The target was 30S ribosomal protein S17 from a Thermoproteota archaeon.

Target sequence: MSSAERPKYEVKVIRLERAVRTRKEVKEKVKEMLGSSVVRKFSKDAVDCPVLGKRVSFVECYVCPNFIRRFKGVVHCRGEPISSSEE

Starting nanobody, numbered sequentially along the chain: ELQLVESGGGLVQAGGSLTVSCAASGFTSEIQFVGWSRQAPGKERELVAMIMDDGPIFYADTVEGRFTISRDNAKNTLYLQMNSLKPEDTAMYYCVAIERDRSRGRGVYDYYWGQGTQVTVSG

This is the structural model for those sequences.
């Protein structure tokens, strides 16, 4: 079953001047798996999430169930509803 | 269950080259390789390289220009080509992947590591 899944949304990754907030529990999980340097490296990358209707960090987007891929600076997103308990 | 098996490690002289690989098997859902990390004795784990569908998106500053990450989706295998090896590259090398459970319509993603393959660079 291929990775040729078609996204509902294609969202540009935006590089900011200041770090965008990443939820603490997400930050800690990514640090445990990949190391703190990954959180720092991508701390200024954000996406305007069409599902949540707000700007989120790329780190949060990368671990989101809707994340398909990042290709040429664009996130391909499944666009499925996100339950409020998981935000 | 998803298993990641790294191989290709060994002893190599400084300045040499080595390719390590990671084979994925036993998955029941779609997998996505994340990349390679390494850990030397007494040091924190360091992400070496990350890959996305269109190729590499991250290399640690300590390996840039020397290491190349790639993958073969048909074989479910991730590679790390290491050139111009230095004694400070000595470490256990781990691949990292996500198994996505698409049958549920959204994922709790499980992150998986292999047991690692040792790379030792003698000076």

All structures and effects on binding described here were computed, and none was measured.

The first mutant, with asparagine in place of Glu30 in the binder's CDR1, ranked far better than the starting design and became the parent. The starting nanobody could not be placed reliably on the target, whereas the mutant could. The swap removed a negative charge and shortened the side chain, but Asn30 only grazed target Arg78, too little contact to explain the gain.

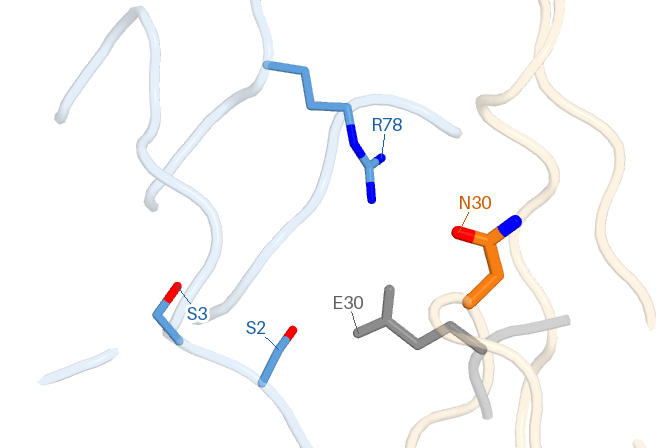
Asparagine in place of Glu30 near target Arg78, with the old side chain in gray, the new one in orange and target residues in blue. Throughout, dashed lines are the polar contacts of just the one model drawn; only those that persist from model to model count as bonds in the text.

Alanine in place of Gly107 in CDR3 ranked far worse than the parent. The glycine had brushed target Pro65, and with alanine the complex became uncertain. The loop may have needed a backbone shape that glycine adopts easily, or lacked room for even a methyl group.

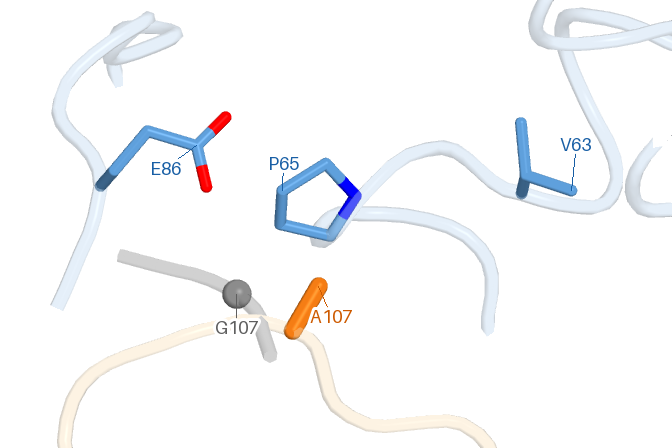
Alanine in place of Gly107, with target Val63, Pro65 and Glu86.

A mutant combining isoleucine in place of Val34 in CDR1 with lysine in place of Tyr111 in CDR3 ranked far worse. In the parent, the valine lay against target Leu34, and the tyrosine against target Met33 and Leu34. The mutant had no dependable placement. Extra bulk or a new charge could have disturbed this hydrophobic patch, but the pair did not separate the two effects.

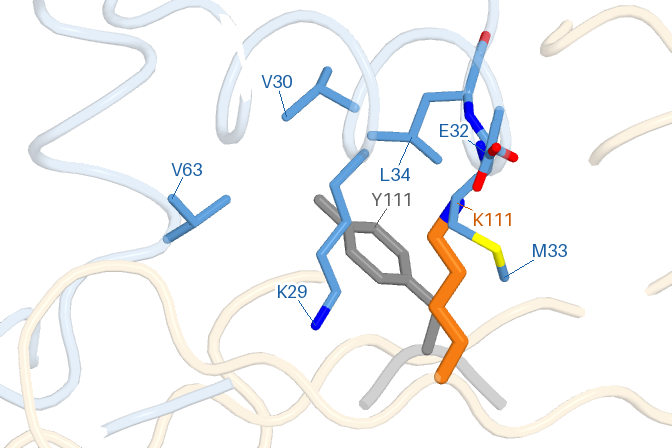
Lysine in place of Tyr111, overlaid on the parent's pose beside target Glu32, Met33 and Leu34.

With aspartate in place of Gln32 in CDR1 and glycine in place of Asp54 in CDR2, the design ranked far worse. Both original residues had hydrogen-bonded to the target's backbone, the glutamine at Ile68 and the aspartate at Lys72, and the aspartate had also rested on target Phe71. No reliable complex emerged, and either swap could have been responsible.

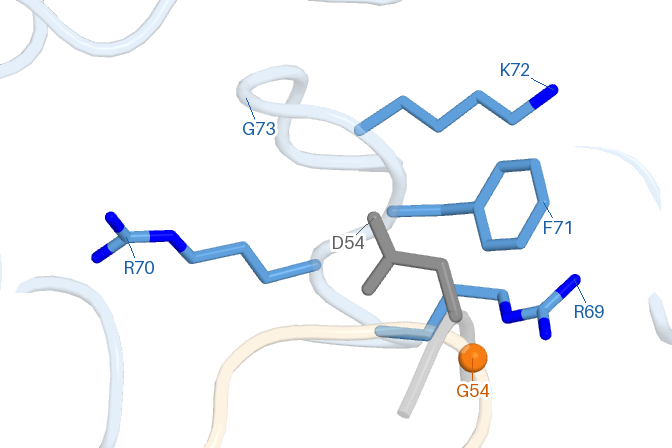
Glycine in place of Asp54, with the target stretch from Arg69 to Gly73.

Two CDR3 swaps, aspartate in place of Gly107 and phenylalanine in place of Tyr109, together ranked far worse. The glycine had sat at the edge of target Pro65, while the tyrosine had leaned on target Lys29 and Val63 and bonded to that lysine through its backbone. The mutant's position was unresolved. Given the earlier alanine result, losing the glycine may have sufficed, so little could be concluded about phenylalanine.

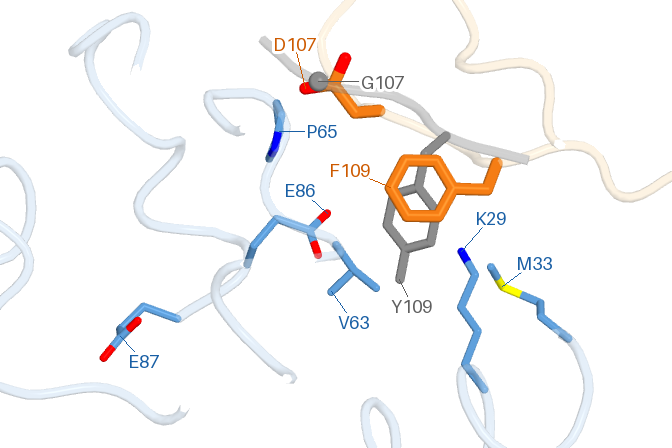
Aspartate in place of Gly107 and phenylalanine in place of Tyr109, with target Lys29, Met33, Val63 and Pro65.

The next mutant carried glutamate in place of Pro56 in CDR2 and arginine in place of Asp110 in CDR3, and it ranked far worse. Neither original residue had touched the target consistently, and the mutant yielded no trustworthy arrangement, so the contacts offered no explanation.

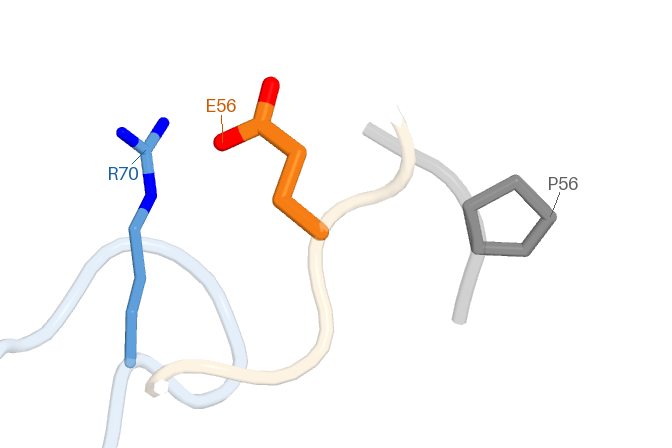
Glutamate in place of Pro56, superimposed on the parent's pose near target Arg70.

On its own, lysine in place of Tyr111 ranked worse. The aromatic ring had covered target Met33 and Leu34, and without it the binder's placement became doubtful. A flexible, charged side chain was probably a poor partner for these nonpolar residues. The swap was thus unfavorable even without the isoleucine that had accompanied it earlier.

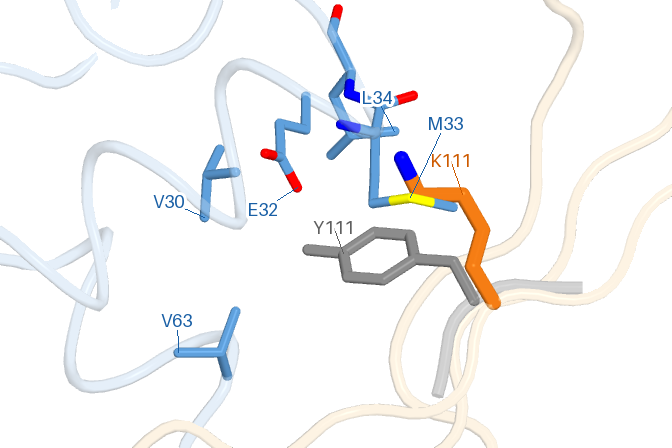
Lysine in place of Tyr111, laid onto the parent's pose with target Val30, Met33 and Leu34.

Aspartate in place of Gln32, taken alone, ranked far worse. The glutamine had hydrogen-bonded to the backbone of target Ile68, whereas the mutant could not be positioned with confidence. Aspartate is shorter and, when ionized, has no side-chain hydrogen to donate, so it plausibly could not reproduce that bond.

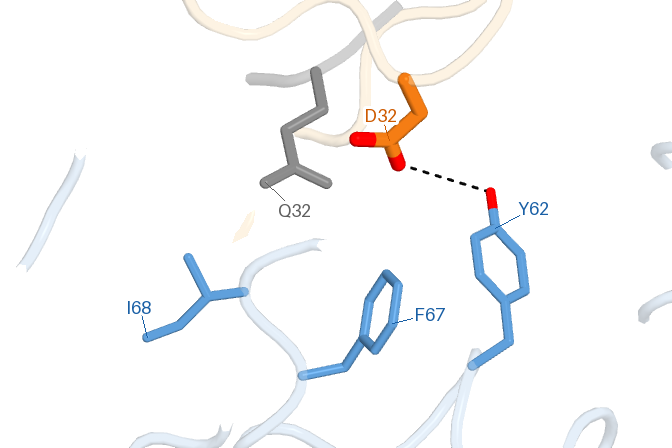
Aspartate in place of Gln32, with target Tyr62, Phe67 and Ile68.

The design ranked far worse when CDR3 carried histidine in place of Arg102 and glutamine in place of Asp110. The arginine had lain against target Arg78 despite their like charges, as arginines can when their flat ends stack, while the aspartate had no regular partner. The mutant lacked a well-defined complex, so relieving the apparent repulsion brought no benefit in this combination.

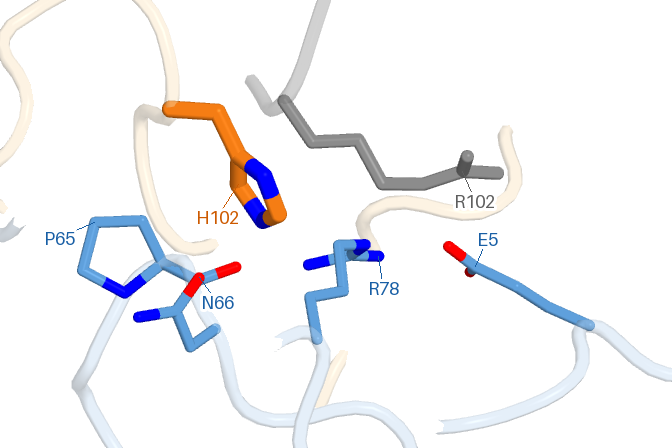
Histidine in place of Arg102, overlaid on the parent's pose near target Pro65, Asn66 and Arg78.

Tyrosine in place of Arg102, paired with valine in place of Tyr111, ranked far worse. These swaps altered the binder's partners for target Arg78 and for the target's Met33 and Leu34 patch, and no convincing placement remained. Valine is hydrophobic but may have lacked the ring's reach, although its effect was not isolated.

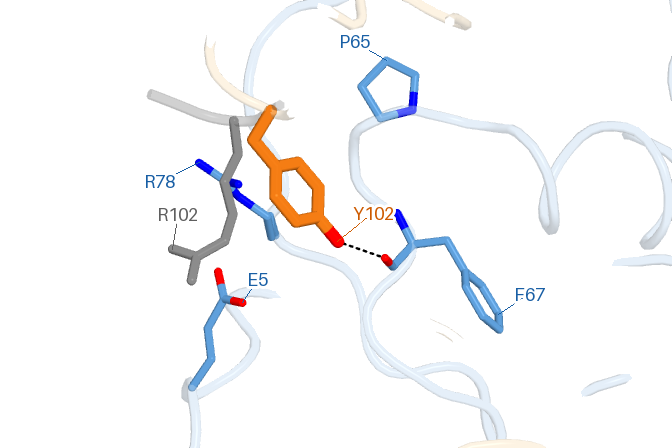
Tyrosine in place of Arg102, with target Pro65, Phe67 and Arg78.

A single CDR2 swap, leucine in place of Met50, ranked far worse. The methionine had pressed against target Tyr62, and the leucine mutant had no reliable fit. The two side chains are similar in size and hydrophobicity, which suggested that the slender, unbranched shape of methionine mattered.

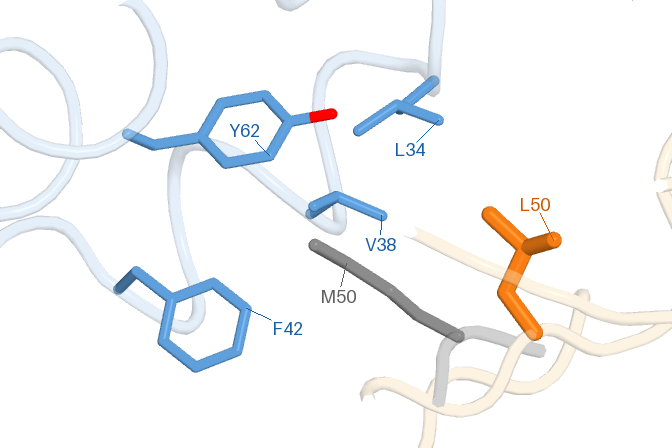
Leucine in place of Met50, with target Leu34, Val38, Phe42 and Tyr62.

With phenylalanine in place of Val34, the nanobody ranked far worse. Valine had met target Leu34, but the mutant's contacts could not be established. The ring probably demanded more room than the site allowed, a reading compatible with the earlier double mutant that carried isoleucine here.

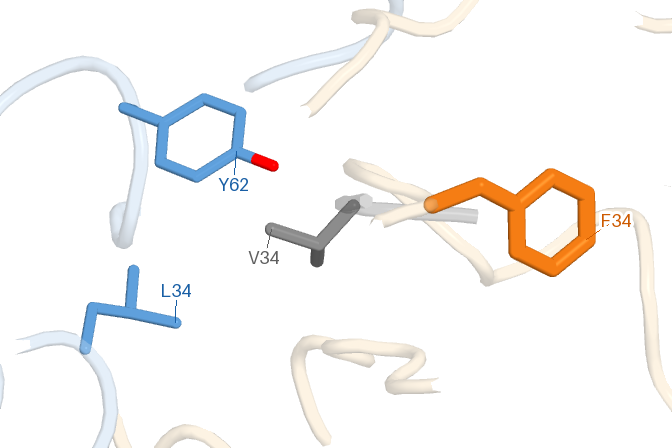
Phenylalanine in place of Val34, superimposed on the parent's pose beside target Leu34 and Tyr62.

Glutamate in place of Pro56 and glutamine in place of Phe58, both in CDR2, ranked better, and both joined Asn30 in the new parent. Where proline had made no lasting contact, glutamate formed a salt bridge and a backbone-to-backbone hydrogen bond with target Arg70. It also packed against target Arg70 and Phe71 and bonded to the backbone of target Lys72 and Gly73. Binder Phe58 had covered target Ser37, Val38, Lys41 and Phe42, whereas glutamine kept to Lys41 and Phe42 and added a hydrogen bond to the lysine.

The binder also shifted. Its Leu47 gained a backbone hydrogen bond with target Leu34, and its Met52 reached target Phe42 as its Ile57 withdrew. Binder Asp54 exchanged contacts with target Phe71 and Lys72 for a salt bridge to target Arg69. An acid appeared well suited to this basic strand, though neither swap was tested alone. The earlier decline with the same glutamate may therefore have come from the arginine at position 110, or from the absence of Gln58.

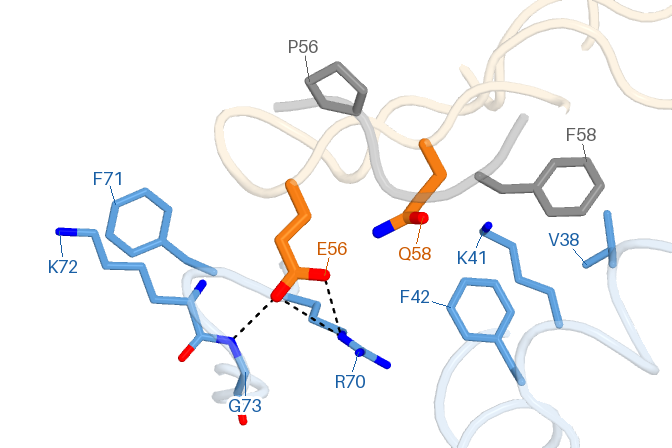
Glutamate in place of Pro56 and glutamine in place of Phe58, with target Lys41, Phe42, Arg70 and Phe71.

Leucine in place of Gly105 in CDR3 ranked worse than this new parent. Glycine had skimmed target Pro65, Ile82, Ser83 and Glu86, and leucine made only glancing contact with target Pro81, Ile82 and Ser83. Binder Val96 gained packing against target Met33, but binder Glu56 lost its bonds to the target backbone at Arg70 and Gly73, and binder Tyr109 no longer packed against target Lys29. The added bulk seemed to unsettle the interface without finding a firm seat.

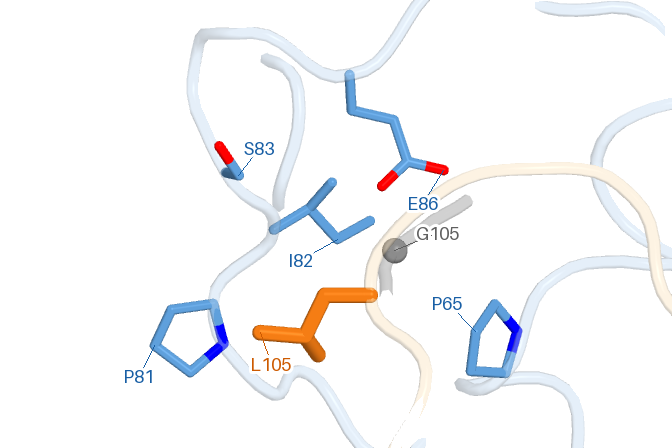
Leucine in place of Gly105, with target Pro65, Pro81, Ile82 and Ser83.

A CDR3 mutant with leucine in place of Ile98 and lysine in place of Tyr111 ranked far worse. The isoleucine had rested on target Val63 and the tyrosine on target Met33 and Leu34, but the mutant gave no dependable complex. Lysine had already been unfavorable alone in the previous parent, so leucine's share of the loss remained unknown.

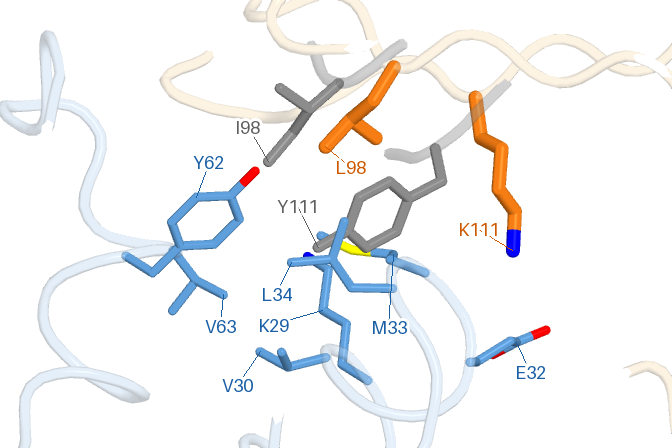
Leucine in place of Ile98 and lysine in place of Tyr111, with target Met33, Leu34 and Val63.

Phenylalanine in place of Tyr109, now as a single swap, ranked far better and was carried forward. The residue kept its backbone hydrogen bond to target Lys29 and its packing against target Lys29 and Val63, and it newly reached target Val30 and Met33. Removing the hydroxyl probably let the ring settle into these nonpolar surroundings. Elsewhere, binder Met50 met target Leu34, the backbone of binder Arg106 bonded to target Arg23, and binder Tyr111 gained a hydrogen bond to target Glu32 while leaving target Leu34. Binder Trp113 lost contact with target Met33. The result pointed to aspartate at position 107 as the liability in the earlier pairing, although the parent had since changed.

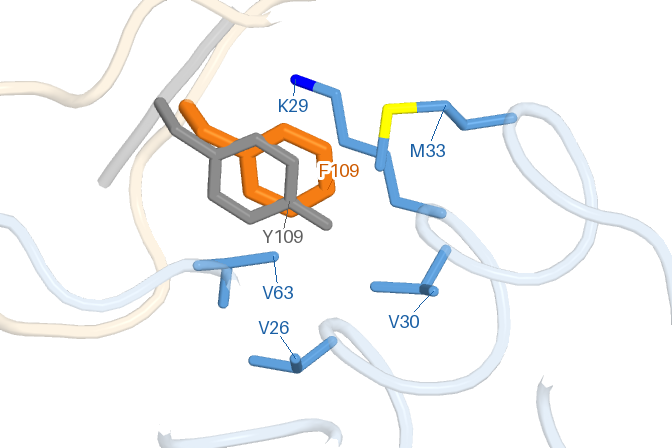
Phenylalanine in place of Tyr109, with target Lys29, Val30, Met33 and Val63.

With phenylalanine in place of Met50 and aspartate in place of Gly55, both in CDR2, the mutant ranked far worse. The ring retained methionine's contacts with target Phe42 and Tyr62 but lost target Leu34, while aspartate packed against target Phe71, which glycine had only brushed. Binder Glu56 lost its own packing on Phe71, and binder Gln32 its bond to target Ile68. Binder Arg106 moved away from the like charge of target Lys54, evidently without compensating. Neither swap was isolated, but the outcome agreed with a preference for methionine at position 50.

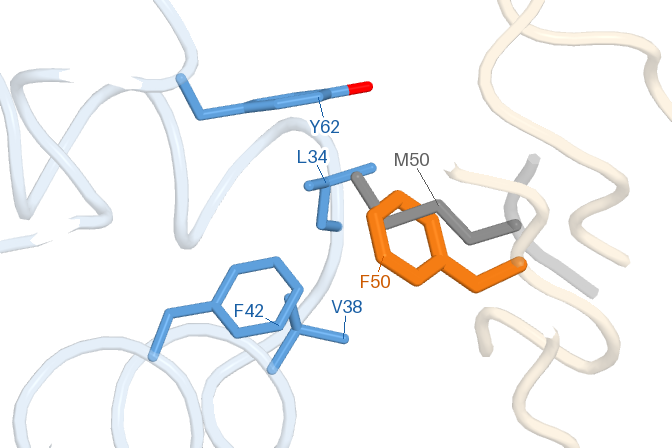
Phenylalanine in place of Met50, with target Leu34, Val38, Phe42 and Tyr62.

The best design overall carried Asn30, Glu56, Gln58 and Phe109. It ranked far better than the starting nanobody, and its interface was predicted with confidence.

Final sequence: ELQLVESGGGLVQAGGSLTVSCAASGFTSNIQFVGWSRQAPGKERELVAMIMDDGEIQYADTVEGRFTISRDNAKNTLYLQMNSLKPEDTAMYYCVAIERDRSRGRGVFDYYWGQGTQVTVSG

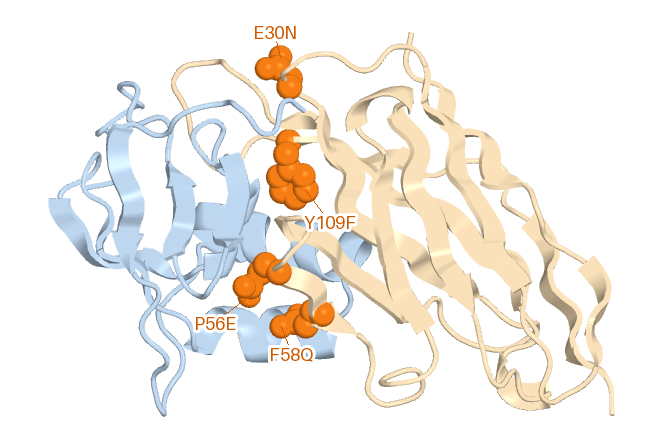
The final complex, with the target in pale blue, the binder in pale orange and the side chains that differ from the start as orange spheres.

The predictions favored a binder that covered the target's hydrophobic helical surface with closely fitted side chains. Binder Phe109, Ile98 and Tyr111 shared the patch around target Val30, Met33 and Val63, with phenylalanine preferred to tyrosine at position 109. Binder Leu47, Met50 and Met52 covered the region of target Leu34, Phe42 and Tyr62, with Gln58 alongside. Around this core, the favored design set acidic Asp53 and Glu56 against target Arg69 and Arg70, Asp110 against target Lys29, and Arg106 against target Glu60. Its Gln32 and Arg100 supplied hydrogen bonds to the target's backbone, and asparagine was strongly preferred to glutamate at position 30.

The predictions argued against aspartate at binder position 32, a large ring at 34, replacement of Met50, lysine at 111, and added side chains at Gly105 or Gly107. Swaps at binder Ile98, Arg102 and Asp110 fared poorly only in pairs and were never tried alone, so the case for preserving those residues was less certain.